The chemical problem at this site is to cover exposed hydrophobic side chains while satisfying the charges and backbone polar groups among them. The target is an Activator of Hsp90 ATPase homologue 1/2-like C-terminal domain-containing protein, and the binder is a 63-residue miniprotein.

Target sequence: MGFTKTYLFVSFGREPANMKDYKKYFNIPALPEEVFAALTNPATIQLWTGERAEMSTEPGSEFSMWEDSIVGKNLEFEVGRKIVQQWYFGEDEEAPSIVTIILHPGKKGTDAELRHTNIPDEAYEDIVDGWQESYFGALIDFYKE

Starting binder: PPLSPRRLVREIGIELLEEVDDEEDAEILVKIIRRILRILFGFFGGYAFYYYYGRRRRRRRRR

Folding the sequences together gives this model.
């Protein structure tokens, strides 16, 4: 049938991936323990996102948010303090994209430290906008007084 | 200091959702709680976070 125009791979001397990192702090008016629960409890995730999620605190478990729009694997948890995940960006994942969220007690709740490494260049703008407007933007709005 | 009405609705909503076993009931409850938060307190809830594997997706504003 259709013969897909195959992309030729240069399997030797691979160029560095067109990948970018993102780091930002977000102040959330909630305690670190509350924020941790909101990021790890599927029912609570659904409440602040409005969308179904699959999530647990088992290292190695896969997760889904926004009805499979964001999917990945949980790597590490420190209850009330740290979440580490791999986010999936497609088939070719030579360098895993890693999200690290550290929850610091702050003056007005939690200072969430986000580090997201190896975001594919073509996804970077959408991911950064999503962190600001959809993920932490929604979570901050959810906890406003 | 007293709990704000917004905080009270949020915390009751979380507690109620933790006790719901049925997925359809949870979805209905989520919609009700979010609508209360929107109408009474102006909760917007952000845009839906959409990214699809290897392809860009349009983001949609939640209503």
């Amino acid at each position: 049938m259709g013969f897909t125009k195959t992309y030729l791979f240069v399997s030797f001397g691979r160029e560095p991936a067109n990948m970018k990192d993102y780091k930002k702090y977000f102040n959330i008016p909630a305690l670190p323990e509350e924020v941790f629960a909101a990021l790890t409890n599927p029912a609570t995730i659904q409440l602040w996102t409005g969308e179904r999620a699959e999530m647990s605190t088992e290292p190695g478990s896969e997760f889904s948010m926004w009805e499979d729009s964001i999917v990945g694997k949980n790597l590490e948890f420190e209850v009330g303090r740290k979440i580490v995940q791999q986010w999936y960006f497609g088939e070719d994942e030579e360098a895993p994209s890693i999200v690290t969220i550290i929850l610091h007690p702050g003056k007005k709740g939690t200072d969430a430290e986000l580090r997201h490494t190896n975001i594919p260049d073509e996804a970077y703008e959408d991911i950064v906008d999503g962190w600001q407007e959809s993920y932490f933007g929604a979570l901050i709005d959810f906890y406003k007084e | 200091p007293p709990l704000s009405p917004r905080r009270l609705v949020r915390e009751i909503g979380i507690e109620l959702l933790e006790e719901v076993d049925d997925e359809e009931d949870a979805e209905i409850l989520v919609k009700i709680i979010r609508r209360i938060l929107r109408i009474l307190f102006g909760f917007f809830g952000g845009y839906a976070f959409y990214y699809y594997y290897g392809r860009r997706r349009r983001r949609r504003r939640r209503r």

Two binder helices lie against target T44, L47 and F142, and a long loop runs past target D141 toward an aromatic region around W66, W87 and Y135. All structures and outcomes are computed rather than measured, with changes in binding reflecting how a model rates each predicted interface. Each variant is built on and compared with the working design, the best so far.

## Variant 1: I14Y

I14Y ranks far worse than the starting design. The isoleucine, in helix 1, rests against target T44 and F142. Tyrosine adds bulk and a hydroxyl, which may suit this spot poorly, but the variant cannot be placed reliably enough to read its contacts.

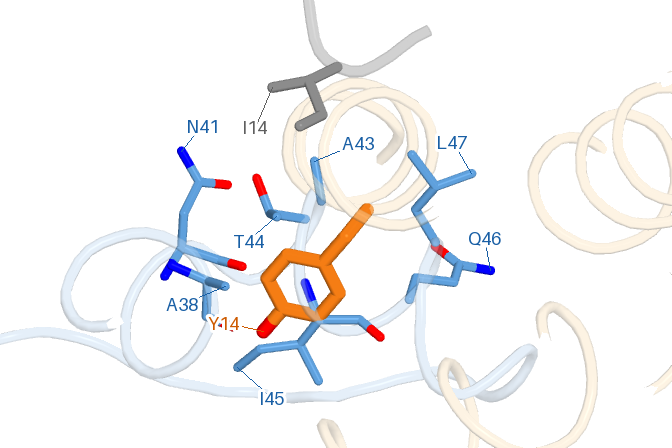
I14Y overlaid on the earlier pose near target T44 and L47, with the old side chain gray, the new one orange and target residues blue. Each close-up shows one of several predicted models, with close polar atoms joined by dashes; only those that persist from model to model count as bonds in the text.

## Variant 2: R10F

With R10F, the modelled interface deteriorates sharply. This helix 1 arginine lies against target F142 and Y143 and hydrogen-bonds to the F142 backbone. Phenylalanine removes the donor and introduces a rigid ring; with the pose uncertain, either could be responsible.

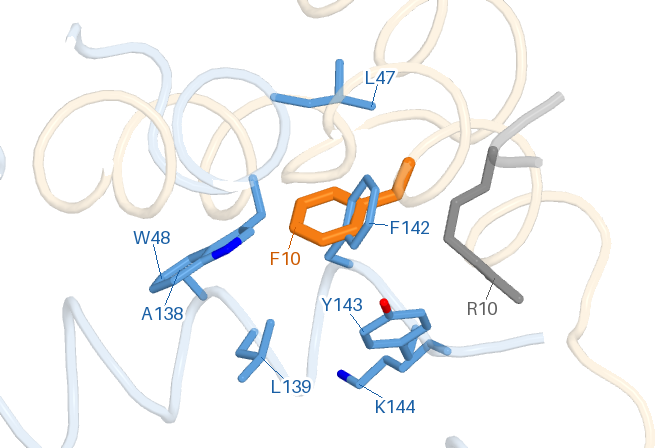
R10F overlaid on the earlier pose, beside target F142 and Y143.

## Variant 3: R6M/I14M

R6M/I14M underperforms badly in silico. Binder R6, in helix 1, forms a salt bridge with target D141 and hydrogen-bonds to the backbone of D141 and K144. Methionine can do neither, and at position 14 it replaces a branched side chain with a flexible one. No dependable pose emerges, and the effects cannot be separated.

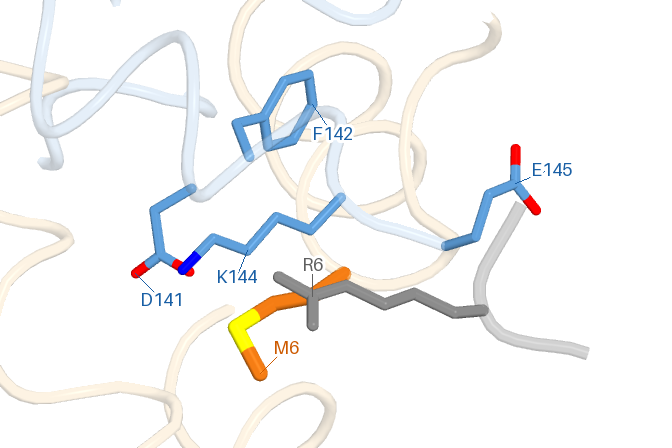
R6M superimposed on the earlier pose, near target D141, K144 and E145.

## Variant 4: R34K/F49Y

R34K/F49Y ranks much worse, and its placement is uncertain. In the working design, R34 of helix 2 hydrogen-bonds to the backbone of target L47 and W48, while loop residue F49 nestles among target W66, I70, W87, I127 and Y135. Lysine may not reproduce those bonds, or a hydroxyl may be costly in that greasy pocket.

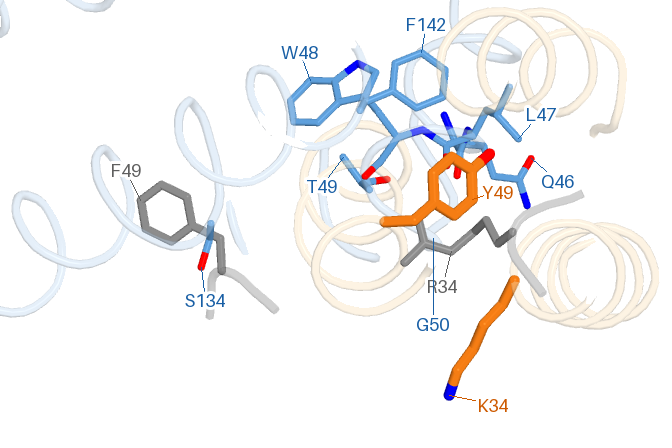
R34K and F49Y overlaid on the earlier pose, with target L47, W48 and S134.

## Variant 5: I14F/L37F

The modelled interface deteriorates severely with I14F/L37F. Both original residues, one from each helix, touch target F142. Adding rings could overcrowd that shared patch, though there is no trustworthy pose to confirm it.

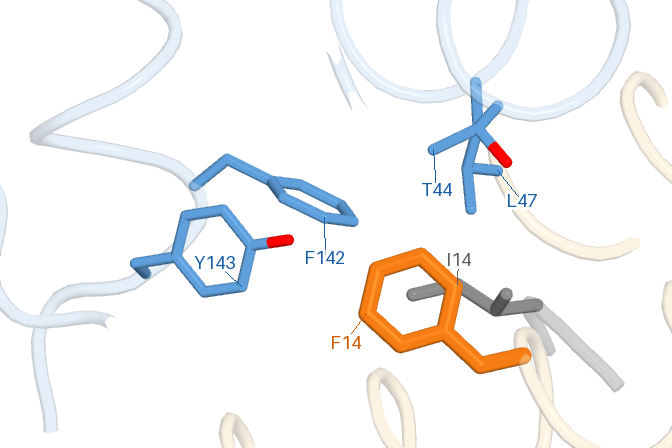
I14F near target T44, L47, F142 and Y143.

## Variant 6: R10W

R10W underperforms by a wide margin in silico. Arginine's contacts with target F142 and Y143 give way to an unresolved binding mode. Together with R10F, this suggests that position 10 accommodates large rings poorly.

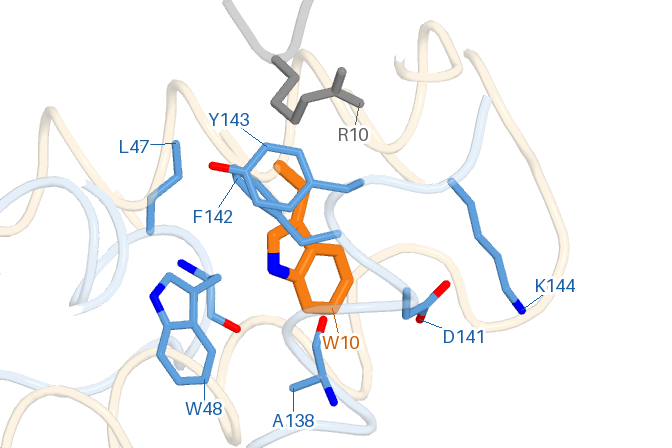
R10W laid onto the earlier pose, near target W48, F142 and Y143.

## Variant 7: F44L

F44L ranks worse. This loop residue hydrogen-bonds to target D141 through its own backbone, and leucine preserves that bond. The contacts do not explain the decline.

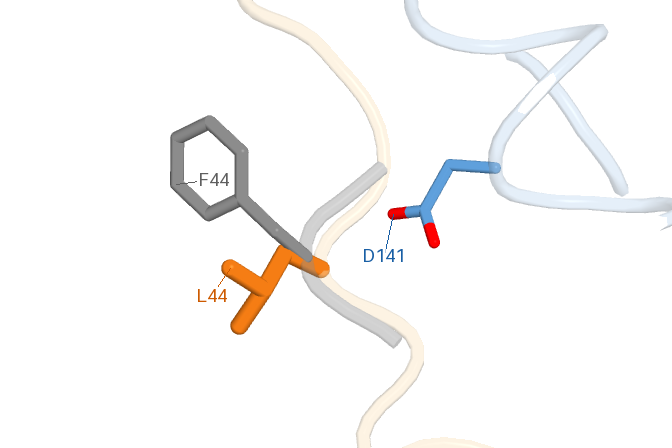
F44L beside target D141.

## Variant 8: R56H/R62L

R56H/R62L, in the binder's tail, underperforms in silico. Position 56 has no persistent partner before or after, while R62L gives up a salt bridge with target E51. Binder F44 and G45 also lose their backbone bonds to target D141. These losses may outweigh new packing of binder R7 and F43 against target E145 and W48, respectively.

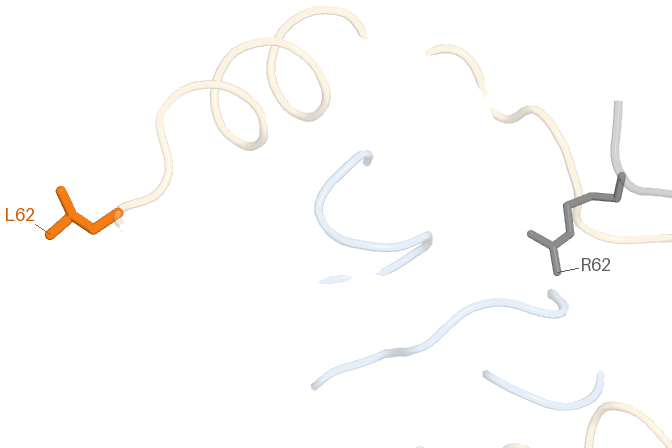
R62L with the old binder laid onto the new pose and no target residue close enough to draw.

## Variant 9: R6L

R6L ranks far below the working design. Leucine only grazes target K144, and arginine's salt bridge and hydrogen bonds disappear. The bonds from binder S4 to target E145 and binder G45 to target D141 go too, suggesting that a polar side chain here anchors the neighbourhood.

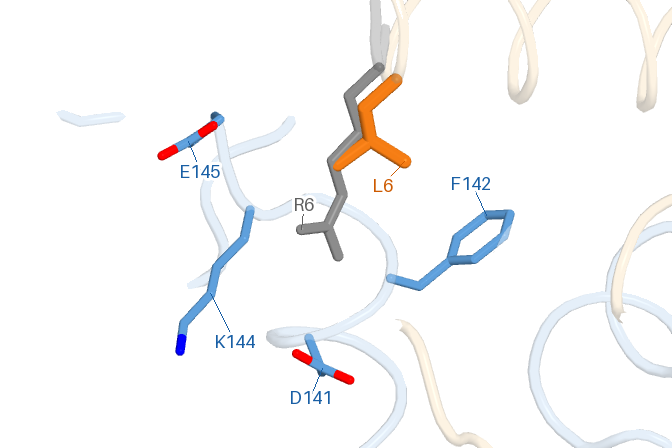
R6L beside target D141, K144 and E145.

## Variant 10: R6K

With R6K, the modelled interface improves. Lysine keeps the hydrogen bonds to the backbone of target D141 and K144 and extends them to F142, although the D141 salt bridge is lost, as is binder I14's contact with F142. Its compact ammonium group probably fits this cluster of carbonyls better than arginine's flat guanidinium. R6K is carried forward into the working design.

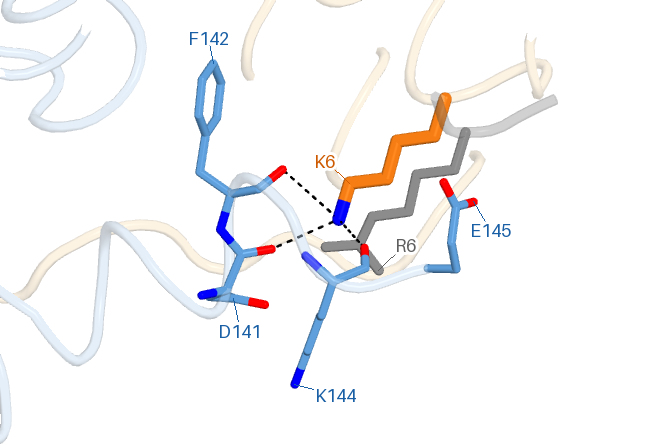
R6K beside target D141, F142 and K144.

## Variant 11: V30I/G45P

V30I/G45P ranks far worse than the new working design. In helix 2, isoleucine extends valine's contact with target Q46 to A43 and L47. In the loop, proline lacks an amide hydrogen, and glycine's backbone bond to target D141 vanishes. The binder shifts, breaking K6's bond to target F142 and R7's salt bridge with target E34. Proline is a plausible cause, but neither swap is tested alone.

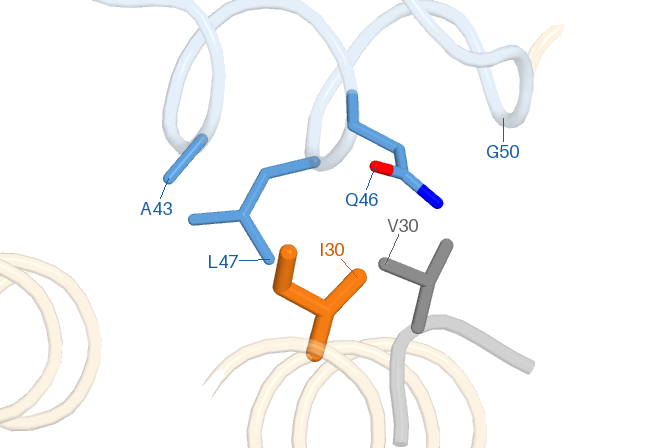
V30I among target A43, Q46 and L47.

## Variant 12: I14Y/R60P

I14Y/R60P underperforms heavily in silico. Tyrosine reaches target L47 and F142 as well as isoleucine's partner T44, but binder E18 loses its hydrogen bond to target N41. Tail position 60 makes no lasting contact as either residue. Broader packing need not mean stronger predicted binding.

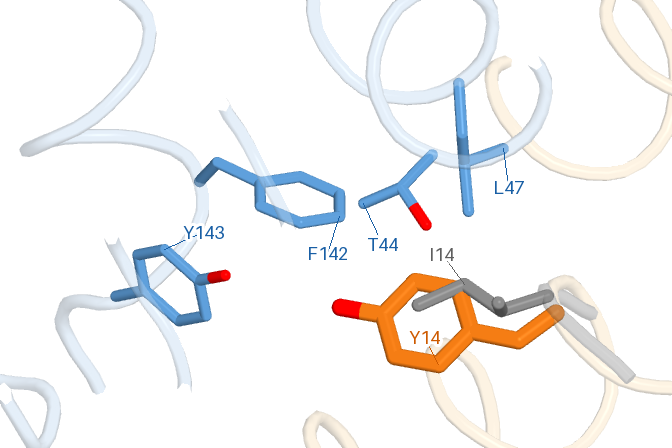
I14Y with target T44, L47 and F142.

## Variant 13: Y51W/R55Y

The modelled interface deteriorates with Y51W/R55Y. At loop position 51, tryptophan keeps tyrosine's contact with target F89 but exchanges I70 and I127 for A123 and D126. Position 55 stays unengaged. Trading large hydrophobic partners for alanine and a carboxylate may be unfavorable, though R55Y could also contribute.

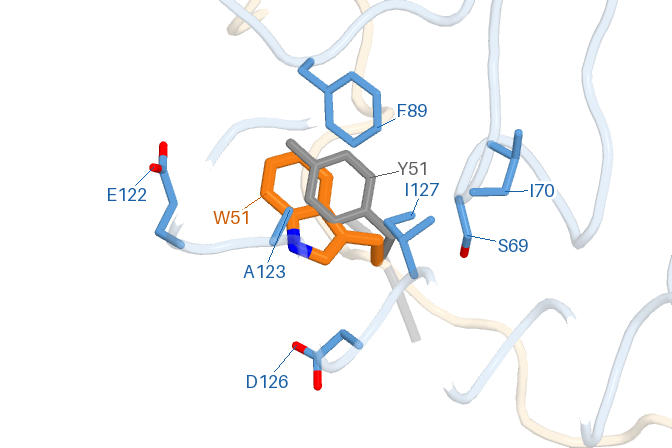
Y51W among target I70, F89, A123, D126 and I127.

## Variant 14: I14Y

I14Y, now alone on the K6 background, again ranks far worse. Tyrosine touches target L47 in addition to T44, but the bonds from binder E18 to target N41 and binder G45 to target D141 are lost. The ring may nudge the binder away from these polar partners, and it is harmful even without R60P.

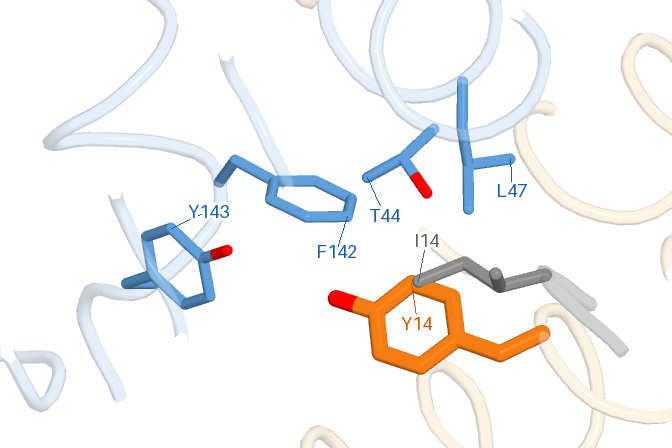
I14Y near target T44, L47, F142 and Y143.

## Variant 15: R10I/E27Q

R10I/E27Q outperforms the working design in silico. By this stage R10 only leans on target F142 and Y143, without its earlier hydrogen bond. Isoleucine retains the F142 contact, and binder R7 takes up Y143. In helix 2, Q27 lies against target R52 where glutamate formed a salt bridge. A compact hydrophobe may suit position 10, but the gain belongs to the pair, and both swaps are kept.

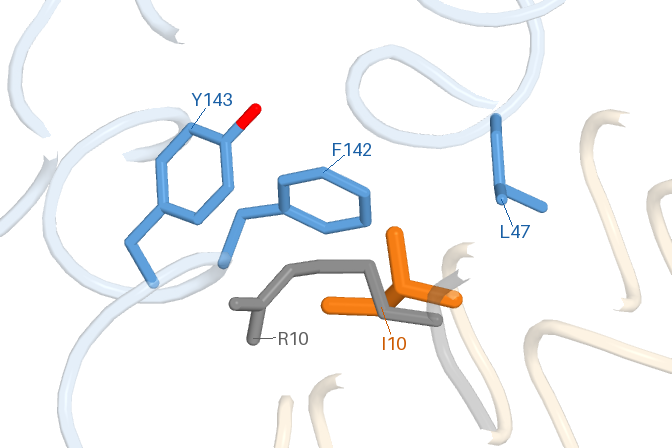
R10I near target L47, F142 and Y143.

## Variant 16: R58Y/R60P

R58Y/R60P ranks about level with the working design and is not adopted. Binder R58 merely brushes target D68, and Y58, R60 and P60 have no regular partner, consistent with this stretch of tail contributing little.

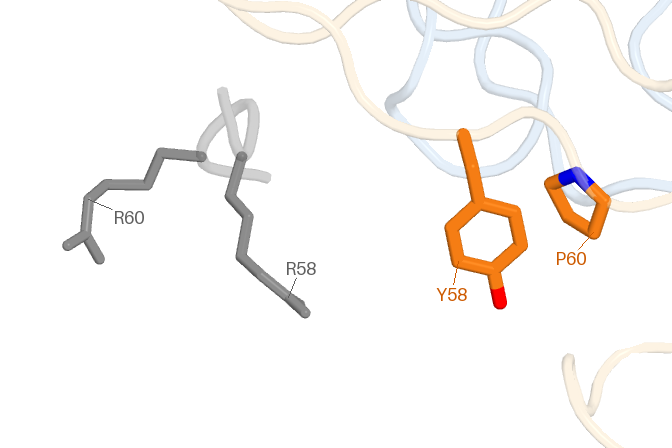
R58Y and R60P with the old binder laid onto the new pose and no target residue near enough to show.

## What the target wants

The best design is R6K/R10I/E27Q, which ranks far better than the start and has a confidently predicted interface.

Final binder: PPLSPKRLVIEIGIELLEEVDDEEDAQILVKIIRRILRILFGFFGGYAFYYYYGRRRRRRRRR

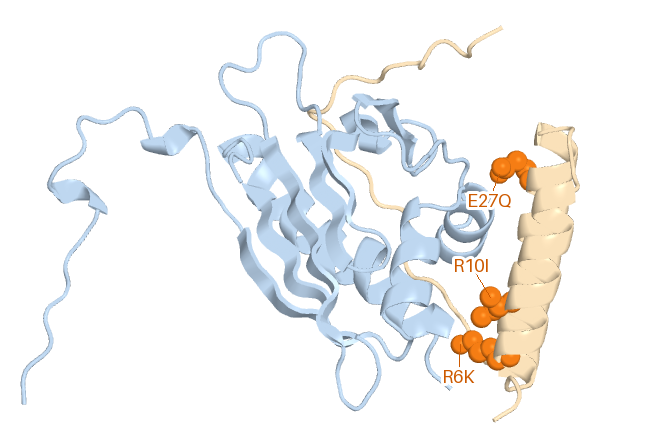
The whole final complex, with the target pale blue, the binder pale orange and side chains that differ from the start as orange spheres.

The predictions favor a positively charged hydrogen-bond donor at binder position 6, facing the backbone of target D141, F142 and K144. Lysine ranks above arginine, and leucine far below. Further along helix 1, they favor isoleucine at position 10 against target F142 and at position 14 against target T44. The evidence for I10 is shared with neutral Q27, beside target R52.

Elsewhere in the modelled interface, binder L17 and I33 cover target L47, and binder R34 bonds to the backbone of target L47 and W48. The binder's loop offers the backbone of F44 and G45 to target D141, places F43 against target W48 and F142, seats F49 in the aromatic pocket and lays Y51 against target F89. These roles rest mostly on structures and paired swaps, although phenylalanine ranks above leucine at position 44 in a direct comparison.

The predictions argue against aromatic rings at binder positions 10 and 14, a hydrophobe at 6 and, less certainly, proline at 45. Overall they favor modestly sized hydrophobic side chains on the helices, with the surrounding hydrogen bonds left intact.